The target is a MutT/Nudix family protein from Geomicrobium, possibly a single domain of it.

Target sequence: MSQQKVTAYITREYAGETQLLTLTSEDTNWAGVEVPGGTVDPGETLEQALYREIAEESGICKNQLTLVKYLGHNTYQSRTTQEIMIRHNYHLIFTGDSKHVFTHSVESNDIDHGWLYHYEWKTIYNKHVIKLADKLQPGLVELYKLL

Starting minibinder: MTLREKLEKIIELIRAVLRSGDKKAAEKFLLKTAAAFIKEFKENDEETASESDRKAVELMIIVYDDAYDHKHTPMPDEQLRMLIAKIEEFLAEN

Predicted complex (target, then binder):
Amino acid sequence: MSQQKVTAYITREYAGETQLLTLTSEDTNWAGVEVPGGTVDPGETLEQALYREIAEESGICKNQLTLVKYLGHNTYQSRTTQEIMIRHNYHLIFTGDSKHVFTHSVESNDIDHGWLYHYEWKTIYNKHVIKLADKLQPGLVELYKLL
Amino acid sequence: MTLREKLEKIIELIRAVLRSGDKKAAEKFLLKTAAAFIKEFKENDEETASESDRKAVELMIIVYDDAYDHKHTPMPDEQLRMLIAKIEEFLAEN
Repeated sequence: MSQQKVTAYITREYAGETQLLTLTSEDTNWAGVEVPGGTVDPGETLEQALYREIAEESGICKNQLTLVKYLGHNTYQSRTTQEIMIRHNYHLIFTGDSKHVFTHSVESNDIDHGWLYHYEWKTIYNKHVIKLADKLQPGLVELYKLL
Repeated sequence: MTLREKLEKIIELIRAVLRSGDKKAAEKFLLKTAAAFIKEFKENDEETASESDRKAVELMIIVYDDAYDHKHTPMPDEQLRMLIAKIEEFLAEN
């Protein structure tokens, strides 16, 4: 059995700079700085899961986003069950209005319901400035190739 | 709490998931507890930790990763039993 996951690398242009939307979780924050994402549900396409996870985790709606590019995937294996996890990485551009920092409480029917995520738009000054959690860094490396 | 005591607590929480009528709520508590223990280690002890201590925390990270990967669909009981077995093997050898 394998699980598919989607990950959103959302950028915006602000005051002449490119910024990446990042988050930390008040409830489970040891893993470091993250980006929106999650598991693909049965019957969903990857793009359906992508927009659903962005909305649940950040409150950002599909009409505020432009899907720019599939950045590829990376895999890892469960160290318990040997199940293969496939993470699909996407670049999107945010076209709405947003505060530089904001907080969102996750609304879902799952264990993450009510988790509090702290969002920040971090400026990309050069390719080595933003450090994400280890599992999320490969997608950022691919994004940097396009900027 | 020592890292051994924290691992023993995690085993008890995994057993609570196994017997729970509300597996999502039990997994949430397991995940948050593992996260708190990992955070405490990374903030206070990581630079001076022994290899045994690092292995103990790596087991906590495995539990966290499994629970996180299953935040939408509860972990199968077999996977929960595998996690207990991994921790018990470590505790017996260390």

All structures and outcomes here are computed predictions, not measurements.

What happens with H72R, where the binder's loop residue His72 rests against the target's Thr39 and Asp110 and hydrogen-bonds to Glu53 and Asp110? This candidate is expected to be a stronger binder and becomes the parent. Arg72 forms salt bridges with the target's Asp41 and Asp110. A long, positive side chain probably suits this acidic patch, despite the target's nearby Arg52.

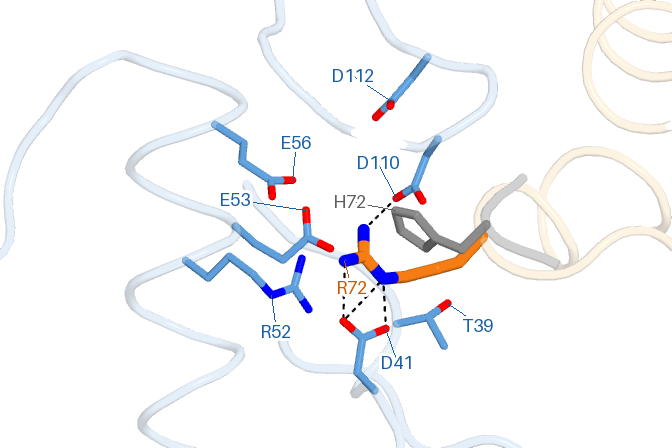
H72R near the target's Asp41, Glu53 and Asp110, with the old side chain gray, the new one orange and target residues blue. In every panel, a dashed line is a polar contact in that particular model; the text follows the consensus of the predictions, so the two can differ.

How does K28R fare in the second helix, where Lys28 lies against the target's Ile111 and hydrogen-bonds to the backbone of His113? Predicted binding is about the same, so the parent stays. Arg28 keeps both contacts and adds a hydrogen bond to the Ile111 backbone, with no apparent benefit.

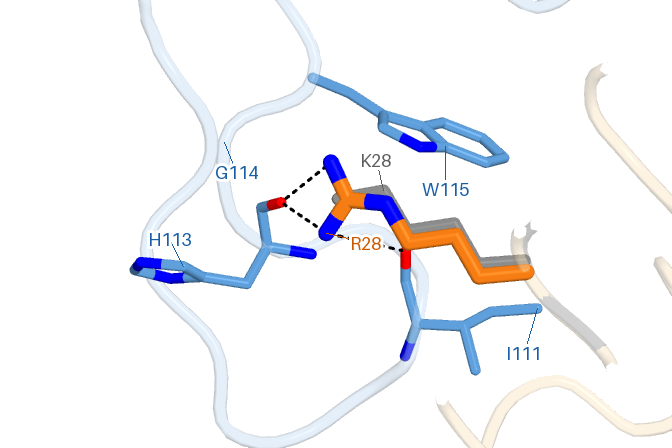
K28R beside the target's Ile111 and His113.

What does Y68K do in the third helix, where Tyr68 hydrogen-bonds to the target's Glu34 and leans on Trp115? A weaker binder is expected, and the substitution is dropped. Lys68 only grazes the target's Glu34 and Tyr117. Its flexible chain seems a poor replacement for a ring against tryptophan.

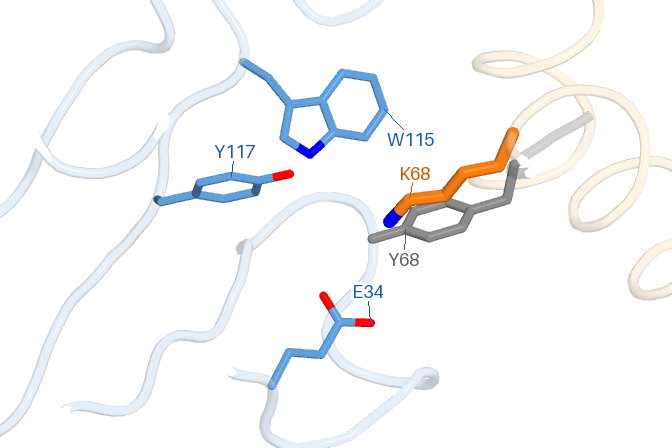
Y68K with the target's Glu34, Trp115 and Tyr117.

What follows from A35P+I61L+Q79N, whose original residues touch the target's Thr28, Trp30 and Thr81, respectively? The candidate is expected to be a far weaker binder and is set aside. No reliable bound arrangement emerges, so there are no contacts to interpret. Proline may distort the second helix, but this candidate cannot separate the three substitutions.

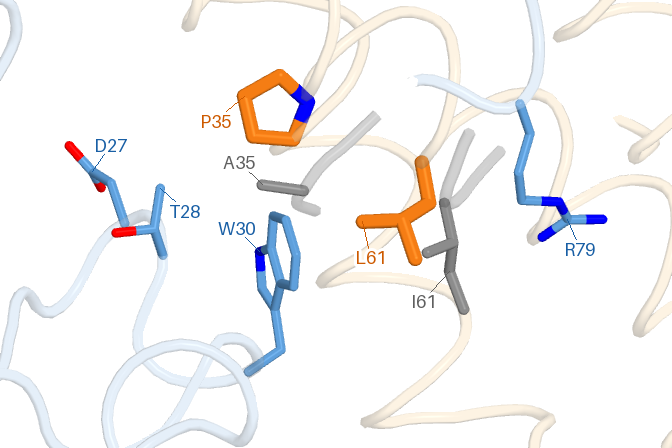
A35P and I61L near the target's Thr28 and Trp30.

How about E58D+Y64F+L83Q? In the parent, Glu58 forms a salt bridge with the target's Arg79, Tyr64 meets Thr28 and Trp30, and Leu83 touches Thr80. The prediction is a stronger binder, and all three substitutions pass into the new parent.

Asp58 keeps the salt bridge, Phe64 stays against the target's Trp30, and Gln83 only brushes Thr80. The binder's Tyr68 now reaches the target's Thr28, while its Asp65 loses a salt bridge to Arg79. Removing the hydroxyl at position 64 may let the rings settle better, but no single substitution can be credited.

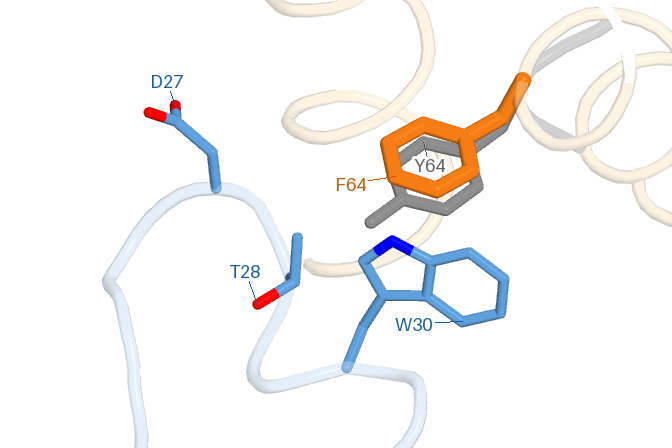
Y64F with the target's Asp27, Thr28 and Trp30.

What comes of H70Y, at a loop histidine that hydrogen-bonds to the target's Gln3 and Glu83? This is expected to be a much weaker binder, and His70 stays. Tyr70 lies against the target's Met85 but makes neither hydrogen bond, and the binder's Asp69 loses its backbone bond to Gln3. The larger ring probably cannot reproduce histidine's polar geometry.

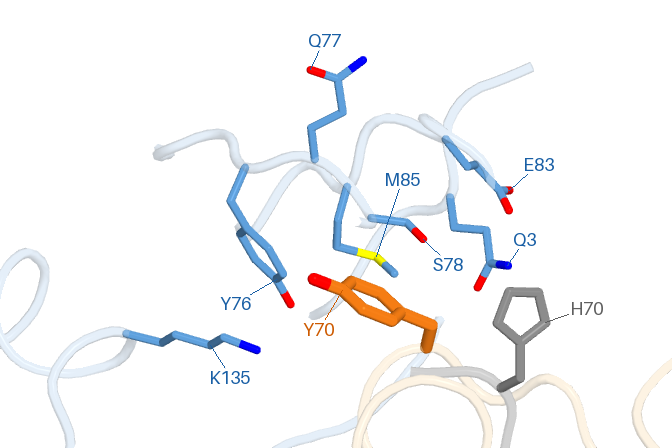
H70Y among the target's Gln3, Glu83 and Met85.

What is the effect of D65S, given that the binder's Asp65 pairs with the target's Lys135? A far weaker binder is predicted, leaving the parent unchanged. Ser65 makes no lasting contact, probably because it lacks both the charge and the reach to hold the lysine.

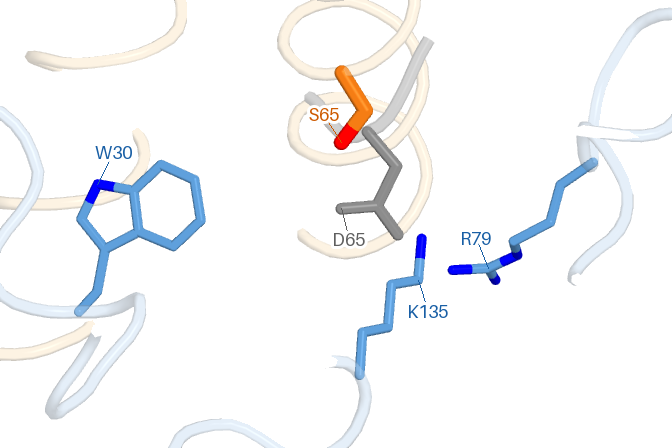
D65S near the target's Arg79 and Lys135.

And L31Q, where the second helix's Leu31 sits against the target's Trp115? The candidate is expected to be a much weaker binder and is not kept. Gln31 touches the target's Ile111 instead. A polar amide likely covers the tryptophan's broad face less well than leucine does.

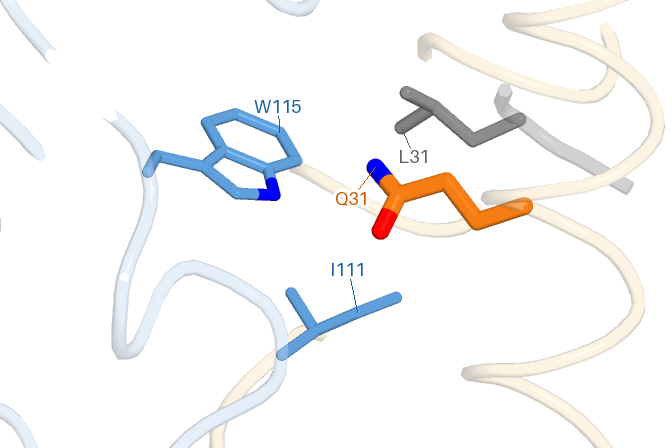
L31Q beside the target's Ile111 and Trp115.

How does K28R+Y68K+M82I compare? The parent's Lys28 contacts the target's Ile111 and His113, Tyr68 contacts Thr28 and Trp115, and Met82 contacts Thr80 and Thr81. Expect a far weaker binder, so none is carried forward. Arg28 shifts its hydrogen bond to the target's Asp110 backbone, and Ile82 loses Thr81. Lys68 gains a salt bridge with the target's Glu34 but leaves Thr28 and Trp115. That lost ring contact plausibly contributes, though the other substitutions may too.

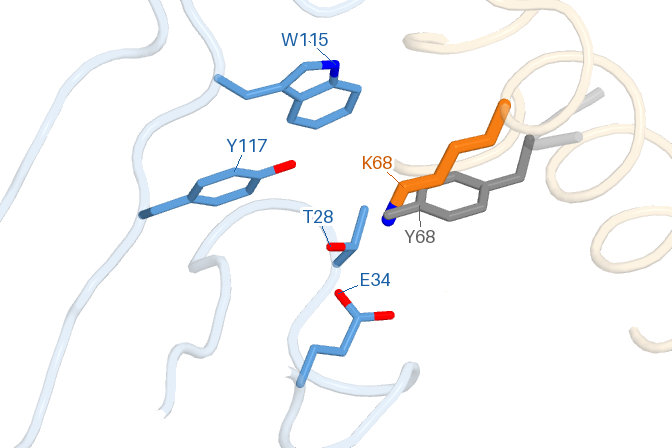
Y68K with the target's Thr28, Glu34 and Trp115.

What about I62F+D65E+R72N? The binder's Ile62 rests on the target's Arg79, Asp65 pairs with Lys135, and Arg72 bridges to Asp41, Glu56 and Asp110. The combination is expected to be a far weaker binder and is discarded. Phe62 touches the target's Arg79 and Thr80, Glu65 switches from Lys135 to Arg79, and Asn72 hydrogen-bonds to Asp41 and the Thr39 backbone. Losing the original charge pairs is a likely cause, although the effects cannot be separated.

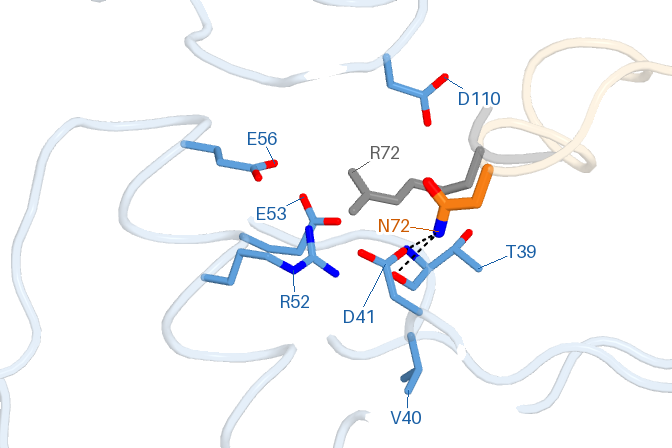
R72N among the target's Thr39, Asp41, Glu56 and Asp110.

What does Q79M bring to the fourth helix, where Gln79 touches the target's Thr81? The expectation is a weaker binder, so glutamine remains. Met79 touches the same threonine, and the local contacts do not explain the decline. Farther away, the binder's Lys24 and Lys32 lose their target partners, although such losses accompany several unrelated substitutions.

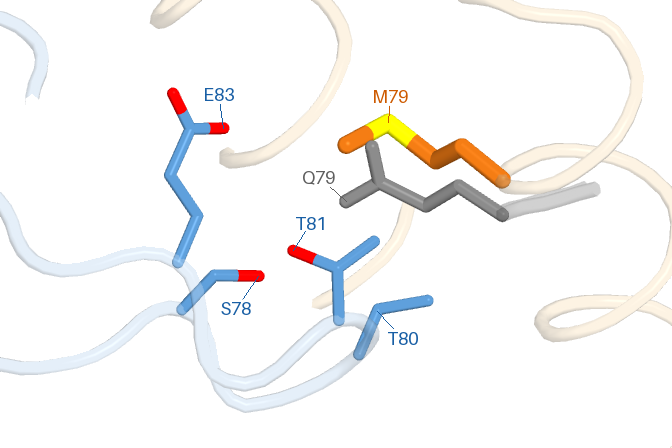
Q79M near the target's Thr80 and Thr81.

What changes with D66E, where the binder's Asp66 hydrogen-bonds to the target's Ser78 and Thr80? This candidate is expected to be a much weaker binder, and the parent stands. Glu66 keeps both bonds and adds others to the backbone of the target's Arg79 and Thr80, but the binder's His70 loses its bond to Glu83. The extra length may push neighboring residues out of position, so more local contacts need not mean a better interface.

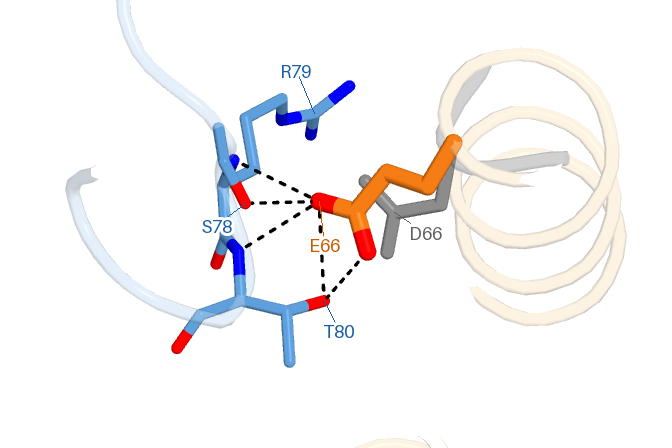
D66E beside the target's Ser78, Arg79 and Thr80.

Where does Q83N lead, when the binder's Gln83 only skims the target's Thr80? It gives what is expected to be a far weaker binder and is not adopted. Asn83 skims the same residue, and the binder's Asp69 loses some contact with the target's Lys5. These small changes do not account for so large an effect.

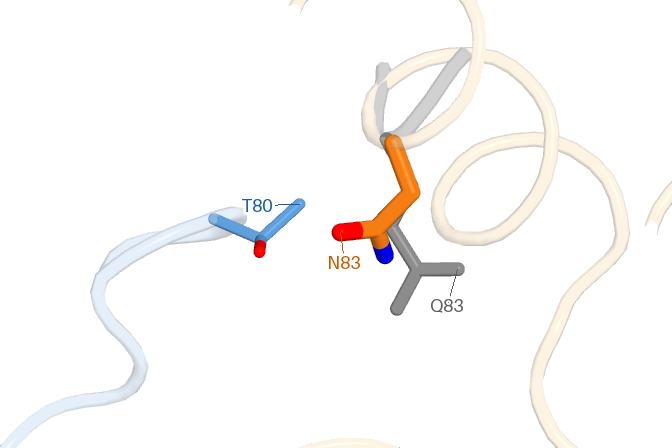
Q83N next to the target's Thr80.

How does K28R+L31K+Q79M turn out? The parent's Lys28 meets the target's Ile111 and His113, Leu31 meets Trp115, and Gln79 meets Thr81. A much weaker binder is expected, and the parent is retained. Arg28 loses the backbone hydrogen bond, Lys31 trades the target's Trp115 for Ile111, and Met79 stays on Thr81. The shift at position 31 echoes L31Q and suggests a preference for a hydrophobic residue, though Q79M also lowers predicted binding alone.

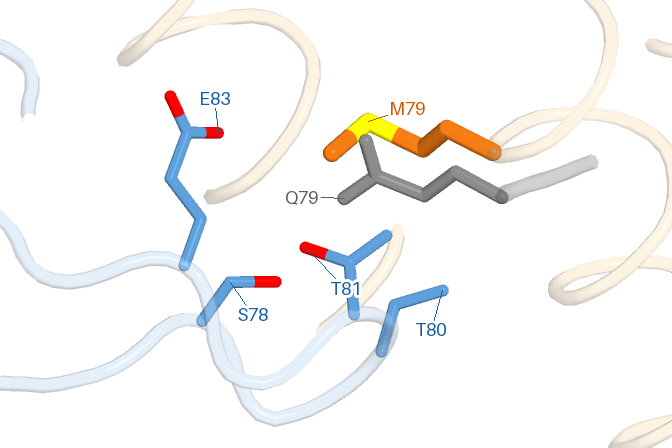
Q79M with the target's Ser78, Thr80 and Thr81.

What does I61L do by itself, where the third helix's Ile61 lies against the target's Trp30? It is expected to make a far weaker binder, so isoleucine stays. Leu61 still touches the tryptophan, leaving no clear local explanation, though its different branching may alter how the helices seat. This substitution could also have contributed to the result of A35P+I61L+Q79N.

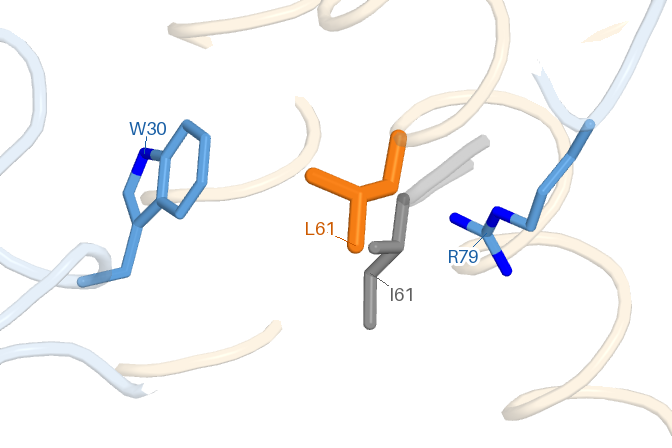
I61L near the target's Trp30 and Arg79.

How does K71L fare, at a loop lysine that lies along the target's Ile111 and Asp112 and forms a salt bridge with the latter? The prediction is a much weaker binder, and Lys71 is kept. Leu71 touches the target's Asp110 and Ile111 but cannot pair with a charge. This acidic loop probably favors lysine's combination of a hydrocarbon stem and a positive tip.

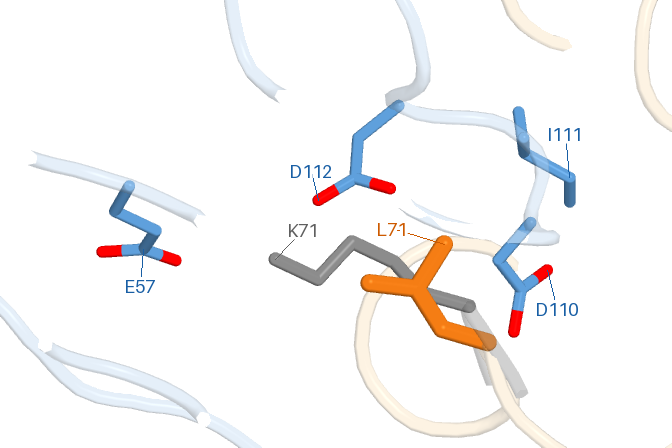
K71L beside the target's Asp110, Ile111 and Asp112.

What does Y68K do alone in the present parent, whose Tyr68 rests against the target's Thr28 and Trp115? The candidate is expected to be a weaker binder and is passed over. Lys68 loses both contacts and hardly reaches the target's Glu34. Every lysine variant here gives up Trp115, supporting the inference that the ring matters.

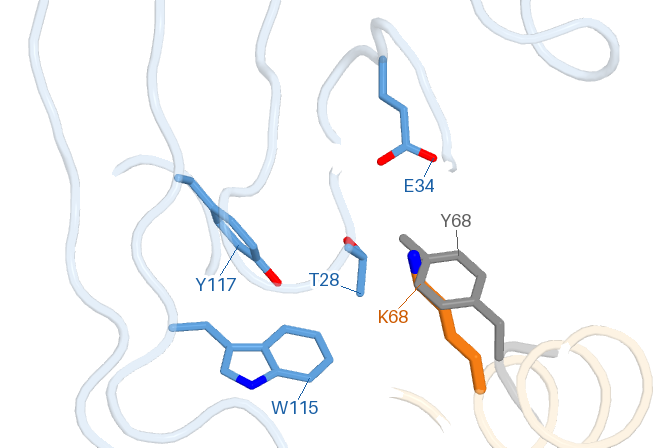
Y68K near the target's Thr28, Glu34 and Trp115.

What results from R19A+K28R+M82I? Arg19, in the first helix, has no stable target contact, while Lys28 meets the target's Ile111 and His113, and Met82 meets Thr80 and Thr81. A far weaker binder is expected, so the parent holds. Ala19 makes no steady contact either, Arg28 bonds to the target's Asp110 backbone, and Ile82 only grazes Thr80. Isoleucine may lack methionine's reach, but M82I is never tried alone, and K28R is neutral only as tested in an earlier parent.

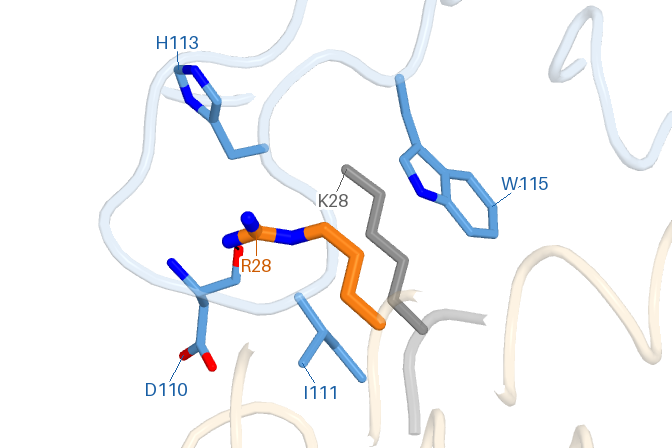
K28R with the target's Asp110, Ile111 and His113.

The best design overall carries E58D+Y64F+H72R+L83Q. It is expected to be a far stronger binder than the starting design, and its interface is modelled with confidence.

Final sequence: MTLREKLEKIIELIRAVLRSGDKKAAEKFLLKTAAAFIKEFKENDEETASESDRKAVDLMIIVFDDAYDHKRTPMPDEQLRMQIAKIEEFLAEN

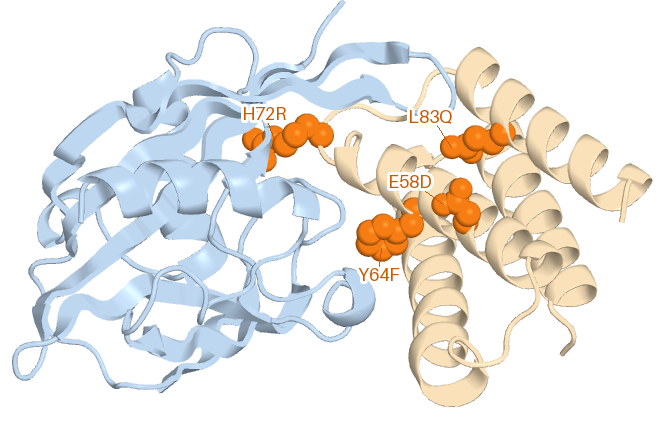
The final complex, with the target pale blue, the binder pale orange and side chains that differ from the start as orange spheres.

The predictions favor a binder that covers the target's two interface tryptophans with hydrophobic side chains: Leu31 and Tyr68 against Trp115, and Ile61 and Phe64, alongside Ile38, against Trp30. They also favor matched charges. The binder's Arg72 reaches the target's Asp41, Glu56 and Asp110, its Lys71 pairs with Asp112, and its Asp65 pairs with Lys135. Asp58 and Asp69 add salt bridges to the target's Arg79 and to Lys5 and Lys135, respectively, though neither is tested alone.

Compact polar residues appear to suit the remaining sites, with the binder's Asp66 at the target's Ser78 and Thr80, and its His70 at Gln3 and Glu83. Glutamine is favored over methionine at binder position 79 and over asparagine at 83, for unclear reasons. The predictions argue against polar replacements for Leu31, lysine at 68, removing the charge at 65 or 71, and larger side chains at 66 or 70. Even conservative substitutions deserve caution, since I61L and D66E keep their target partners yet are expected to be far weaker binders.